# Reading a minibinder's interface with a DUF982 protein

The surface our binder covers is a mostly helical face of a DUF982 domain-containing protein from Mesorhizobium, with nonpolar side chains bordered by charged ones and by loops. All the structures and outcomes here come from computation, and none from experiment.

The target: MVSLKTAKSGIAFPGDLALLKQVFDRVCVEEGIPVGSEQGERLSVIAMELFSDGEFDEAVLYERLRLYARLQESACPPTISKS

The starting binder, 81 residues long: SRREILEEIKRYVEEVIEALRRGESDEVISEILRKIKRLVKAVPELILHQNMVVVALRKGFSPERIINFAEHFKLQVEKRL

Backbone model:
Amino acid sequence: MVSLKTAKSGIAFPGDLALLKQVFDRVCVEEGIPVGSEQGERLSVIAMELFSDGEFDEAVLYERLRLYARLQESACPPTISKS
Amino acid sequence: SRREILEEIKRYVEEVIEALRRGESDEVISEILRKIKRLVKAVPELILHQNMVVVALRKGFSPERIINFAEHFKLQVEKRL
């Protein structure tokens, strides 16, 4: 009960990294973000940032990455050309 | 070719691991990671694995933990060879 959930969760295990990859790939596919694109790269950094901050729950990771991807699409690519 | 790119990525990842074991500076590790980043653009399915190492270094993880991420990255490269 105690360990704050941090049993060994402060250290990434292969299973945890596979989960992170699966969630990242799923969001990229669902949001139409090519993994090799700048948006895909930024999303991968965000995914690892959440993971490093201790977020290991698949559903939470998925929802946060999905939200970020959608906010980024509506705000971030504001048309560099502008015209 | 894709195989040649994967072999080169593997080599640089091994260099990252050795540099971490020797206690090289973050600047030395970052230089090698930049070379990897350029190569990974041709193998985008590896970008998250590369960023696992990059973010861990930036967040100040211990060398042992960063080596763990780098070993995992190497395994993913080897799986695709």

The binder's helices 3 and 4 make most of the contacts. Edits always name binder residues, and each mutant is built from and compared with the working design, the best so far.

## 1. Glu31Ala and Ile47Thr

Q: Do these edits sacrifice predicted binding strength?

A: No, predicted strength improves greatly. Position 31, on helix 2, has no steady contact either way. On helix 3, Ile47 lies against target Phe24, Glu41 and Ser44, while the smaller Thr47 keeps only Glu41. Elsewhere, binder Met52 reaches target Leu20, and helix 4 gains contacts with target Gly10 and Ala12. The binder may settle differently, though neither edit can claim sole credit. Both carry forward.

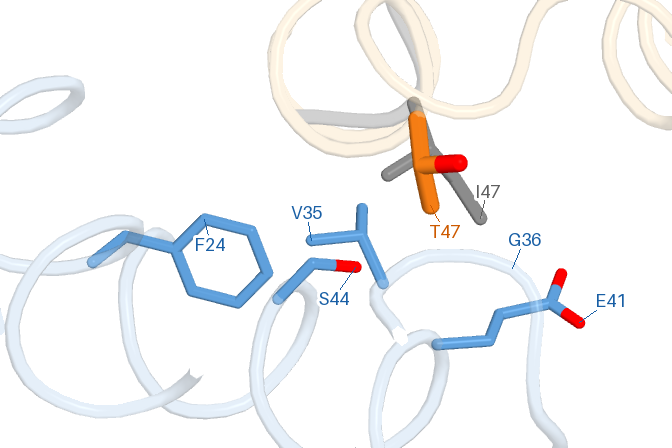
Ile47Thr near target Phe24, Glu41 and Ser44, with the old side chain gray, the new one orange and target residues blue. Here and below, any dashes link polar atoms that lie close in one sampled model; only those that persist from model to model count as bonds in the text.

## 2. Lys37Trp and Val55Leu

Q: What do these edits do to predicted affinity?

A: They lower it sharply, leaving no reliable pose. Tryptophan cannot replace Lys37's salt bridge to target Glu41, and leucine may crowd the spot where Val55 meets target Val45 and Met48.

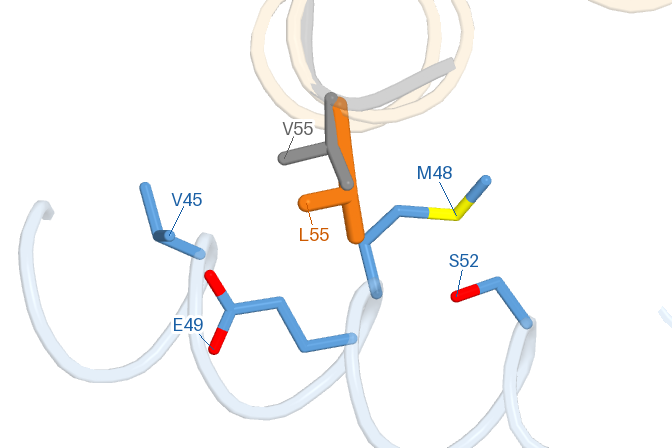
Val55Leu, overlaid on the earlier pose, near target Val45 and Met48.

## 3. Leu48His, His49Asn and Phe69Ile

Q: Is this mutant expected to hold the target as well as before?

A: No, it is predicted to hold far less well, and its placement is uncertain. Leu48 fits against target Leu20, Lys21, Phe24 and Ser44, His49 against Lys21, and Phe69 against Ala12, Leu17, Met48 and Phe51. Making one largely nonpolar contact polar while shrinking another plausibly undermines the interface.

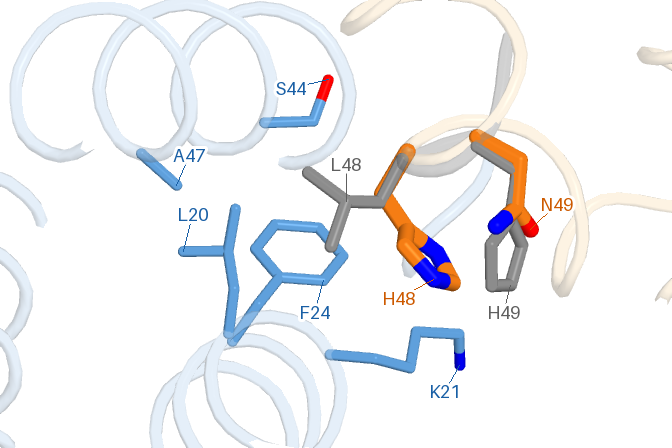
Leu48His and His49Asn, overlaid on the earlier pose, near target Leu20, Lys21 and Phe24.

## 4. His49Tyr, Asn51Ser and His72Tyr

Q: Is this a gain-of-affinity combination in the prediction?

A: Yes, predicted affinity improves. Tyr49 stays against target Lys21, and Ser51 keeps asparagine's hydrogen bond to target Ser44 while nestling against it. Tyr72, on helix 4, retains histidine's contact with target Leu17, adds Pro14 and hydrogen-bonds to the Ala18 backbone. Binder Lys41 also gains a salt bridge to target Glu41. Tyrosine's longer reach may help, but the edits are not tested separately. All three join the working design.

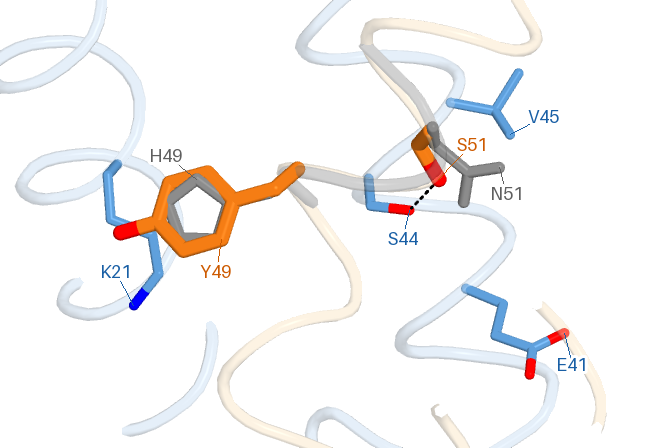
Asn51Ser and His49Tyr near target Lys21, Ser44 and Val45.

## 5. Lys37Met, Met52Pro and Arg58Phe

Q: Does this mutant lose predicted affinity?

A: Yes, a great deal, and no dependable pose emerges. The charges that pair with target Glu41 and Glu49 vanish from positions 37 and 58. Proline also replaces the methionine covering target Leu17, Leu20 and Met48, and probably distorts helix 3.

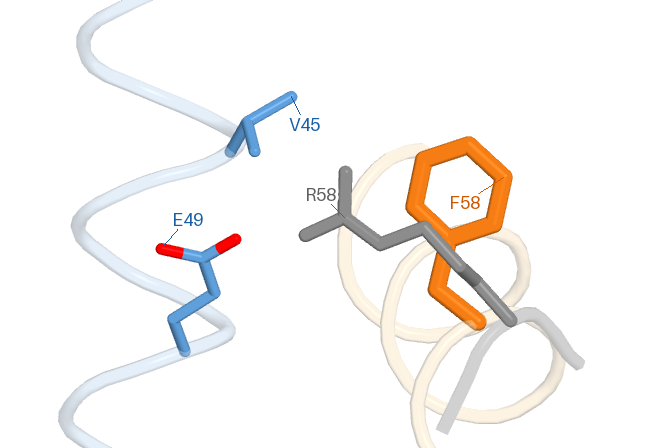
Arg58Phe, overlaid on the earlier pose, near target Val45 and Glu49.

## 6. Met52Phe and Tyr72Asn

Q: Does this pair sacrifice computed binding strength?

A: Yes, heavily, with the computed pose left in doubt. A rigid ring may fit poorly where flexible Met52 lies among target Leu17, Leu20 and Met48. Asparagine is probably too short to span target Pro14, Leu17 and Ala18 as Tyr72 does.

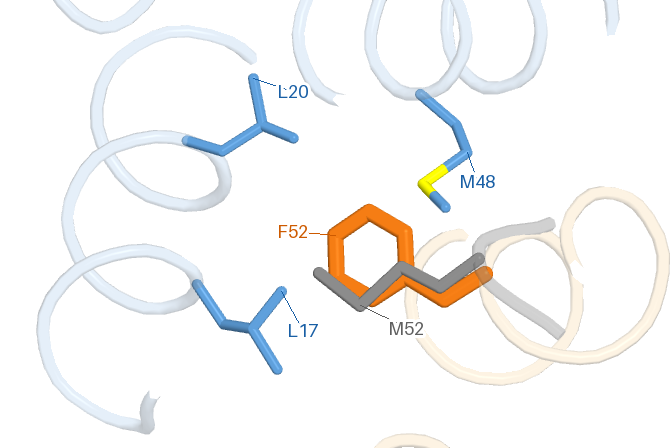
Met52Phe near target Leu17, Leu20 and Met48.

## 7. Leu48Val and Tyr72Leu

Q: What happens to predicted affinity with these edits?

A: It falls steeply, and the binder finds no convincing position. Valine has less reach toward target Leu20 and Phe24, and leucine lacks Tyr72's ring and hydroxyl. Being nonpolar is apparently not enough at one or both sites.

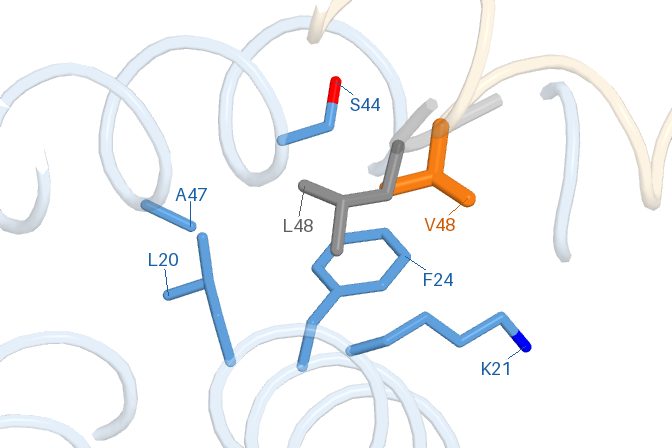
Leu48Val near target Leu20, Lys21 and Phe24.

## 8. Arg65Asn and Asn68Leu

Q: Is this mutant predicted to hold on as well as the working design?

A: No, it is predicted to hold less well. These helix 4 positions still touch target Gly10 and Ile11, but their hydrogen bonds to the Gly10 and Ala12 backbone disappear. That target loop seems to want polar partners of suitable length. Binder Lys41's salt bridge is lost too.

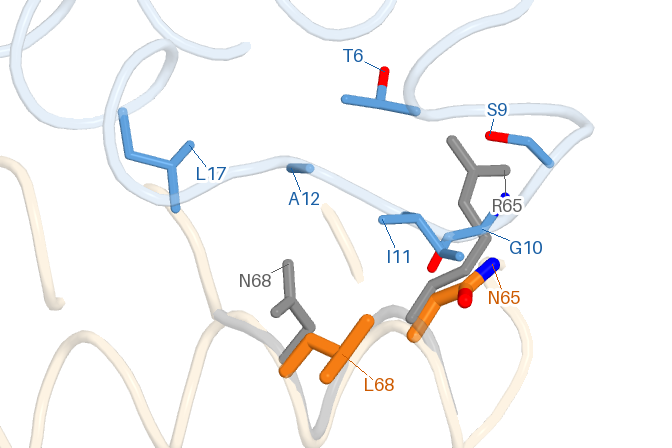
Arg65Asn and Asn68Leu near target Gly10, Ile11 and Ala12.

## 9. Thr47Asn, Phe61Val and Tyr72Arg

Q: Do these edits bring a predicted gain in affinity?

A: No, they greatly reduce predicted affinity, and no trustworthy pose remains. Thr47 rests on target Val35 and Glu41, the loop residue Phe61 on target Ser52, and Tyr72 on target Pro14 and Leu17. Losing two rings and threonine's methyl group may strip away too much packing.

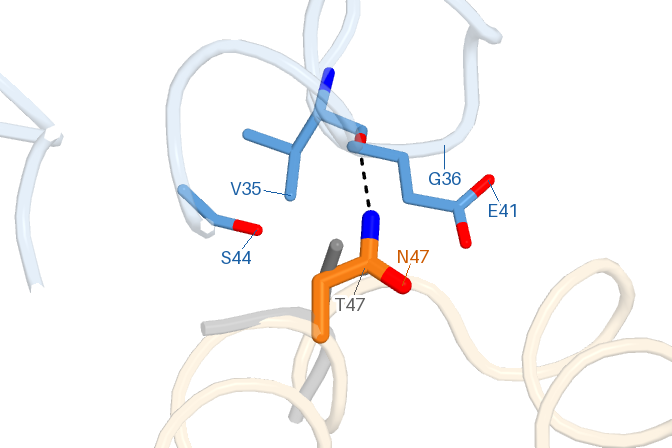
Thr47Asn near target Val35 and Glu41.

## 10. Leu48Phe and Lys79Leu

Q: Is this mutant expected to lose affinity?

A: Yes, the predicted loss is large. Phe48 touches the same target residues as leucine, and position 79, on helix 4, has no steady contact before or after. However, binder Lys41, Thr47 and Ser51 lose hold of target Glu41, Val35 and Val45, respectively. The bulkier ring may displace its neighbours, though Lys79Leu could also contribute.

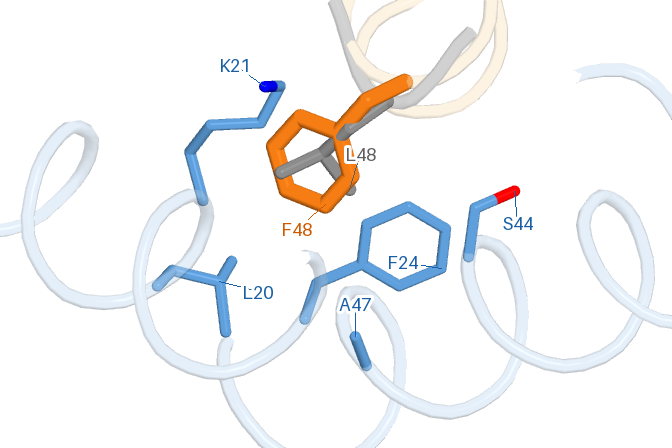
Leu48Phe near target Leu20, Lys21 and Phe24.

## 11. Glu45Gln and Arg58Ile

Q: Is predicted binding strength sacrificed here?

A: Yes, severely, and the binder's placement becomes unclear. Glu45 only grazes target Lys21, whereas Arg58 forms a salt bridge with target Glu49 that isoleucine cannot make. That bridge is the likelier cause, although both edits remove a charge.

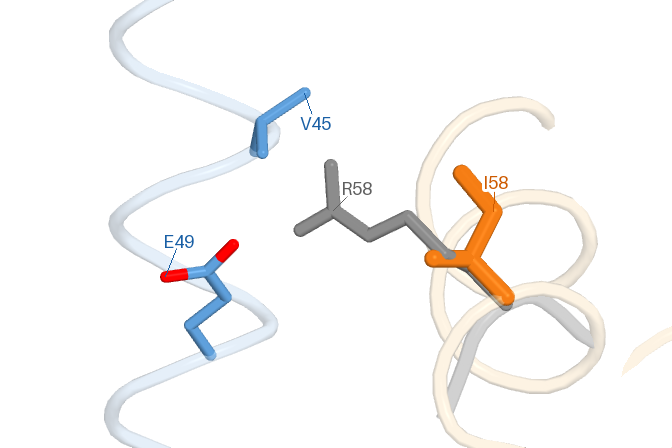
Arg58Ile near target Val45 and Glu49.

## 12. Phe61Tyr and Arg65Trp

Q: What does this pair do to modelled affinity?

A: It lowers modelled affinity. Tyr61 keeps phenylalanine's contact with target Ser52, but Trp65 gives up arginine's hold on target Gly10. Binder Glu64 and Asn68 also release target Ile11 and Ala12, which suggests that Arg65 helps secure helix 4 along this loop.

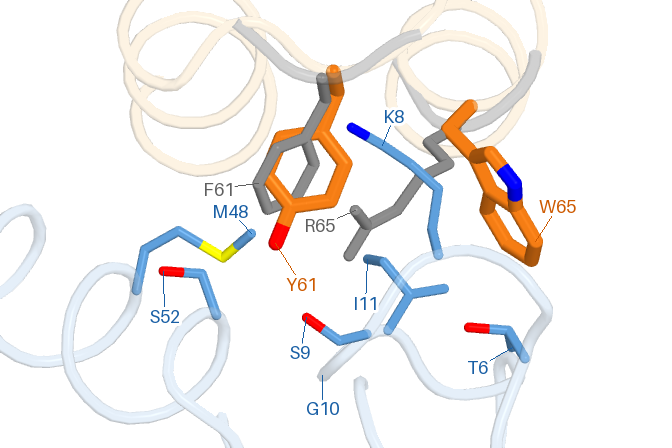
Arg65Trp and Phe61Tyr near target Gly10, Ile11 and Ser52.

## 13. Lys41Tyr, Glu64Asp and Phe69Trp

Q: Does this mutant hold on as well in the prediction?

A: No, its predicted hold is far weaker. Tyr41 trades a salt bridge with target Glu41 for contact with Gly36, and the shorter Asp64 leaves target Ile11. Trp69 keeps target Met48 and adds Ser52 but abandons Ala12, Leu17 and Phe51, perhaps because it is too large for phenylalanine's place.

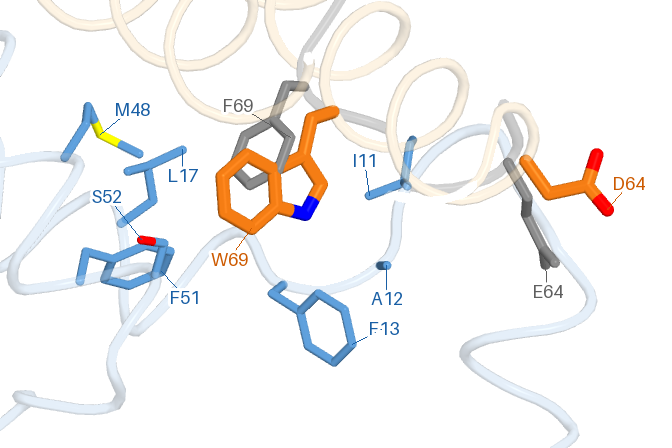
Phe69Trp and Glu64Asp near target Ile11, Leu17, Met48 and Phe51.

## 14. Lys41Arg, Glu45Lys and Met52Ser

Q: Is this combination predicted to gain affinity?

A: No, it reduces predicted affinity. Arg41 preserves the salt bridge to target Glu41, and position 45 still only brushes target Lys21, now with a like charge. Ser52 keeps target Met48 but loses Leu17 and Leu20, so thinner nonpolar packing is a plausible cause.

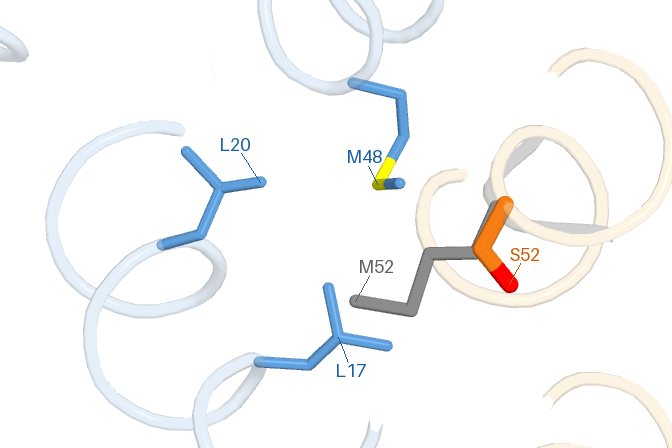
Met52Ser near target Leu17, Leu20 and Met48.

## 15. Ile5Thr and Thr47Trp

Q: Do these edits cost predicted affinity?

A: Yes, the predicted cost is large, and no credible pose is found. Ile5, on helix 1, has no steady target contact, though a polar replacement could loosen the binder's fold. Tryptophan may overfill Thr47's place beside target Val35 and Glu41.

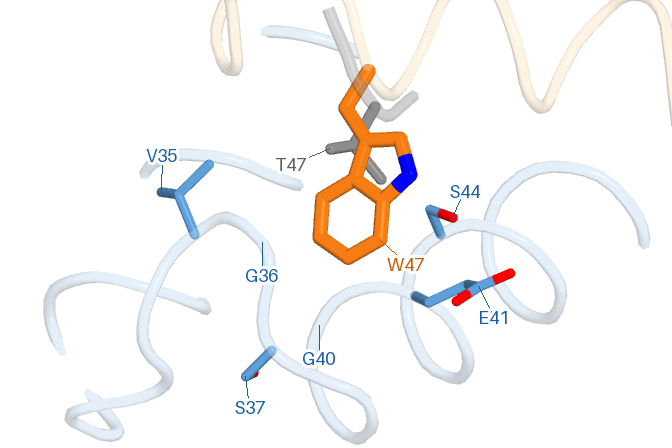
Thr47Trp near target Val35, Gly36 and Glu41.

## 16. Thr47Ile, Ser51Met and Ala56Leu

Q: Does this set sacrifice expected binding strength?

A: Yes, predicted strength drops sharply. Ile47 keeps target Val35 but loses Glu41, and Met51 touches target Ser44 and Val45 without serine's hydrogen bond. Position 56 shifts its glancing contact from target Met48 to Ser52. Binder Lys41 and Arg58 lose their salt bridges, suggesting that the added bulk reseats helix 3.

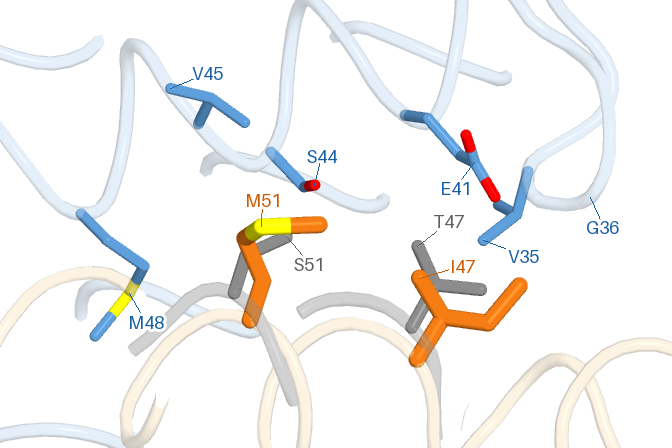
Ser51Met and Thr47Ile near target Val35, Glu41, Ser44 and Val45.

## What this target wants

The best design is mutant 4, carrying Glu31Ala, Ile47Thr, His49Tyr, Asn51Ser and His72Tyr. It is predicted to bind far better than the start, with a confidently modelled interface.

Its sequence: SRREILEEIKRYVEEVIEALRRGESDEVISAILRKIKRLVKAVPELTLYQSMVVVALRKGFSPERIINFAEYFKLQVEKRL

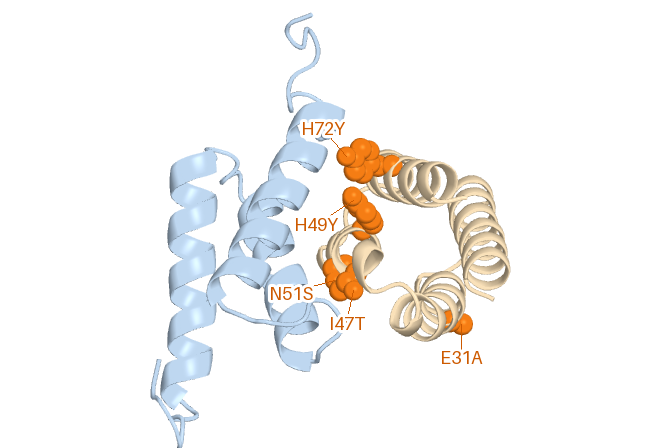
The final complex, with the target pale blue, the binder pale orange and side chains that differ from the start as orange spheres.

Because the edits come in groups, lessons about single positions are inferences. The predictions favor a nonpolar centre of binder Leu48, Met52, Val55 and Phe69 over target Leu17, Leu20, Phe24 and Met48. Beside it they favor small hydroxyl-bearing residues at binder positions 47 and 51, and rings at 49, 61 and 72, with Tyr72 reaching the target's Ala18 backbone.

At the edges, they favor positive charges: binder Lys37 and Lys41 for target Glu41, Arg58 for target Glu49, and Lys59 for target Asp53. Binder Arg65 and Asn68 supply hydrogen bonds to the backbone of the target's Gly10 to Ala12 loop. The changes to avoid, by these predictions, are resizing the central side chains, adding bulk at 47 or 51, putting proline in helix 3, and giving up those salt bridges and backbone hydrogen bonds.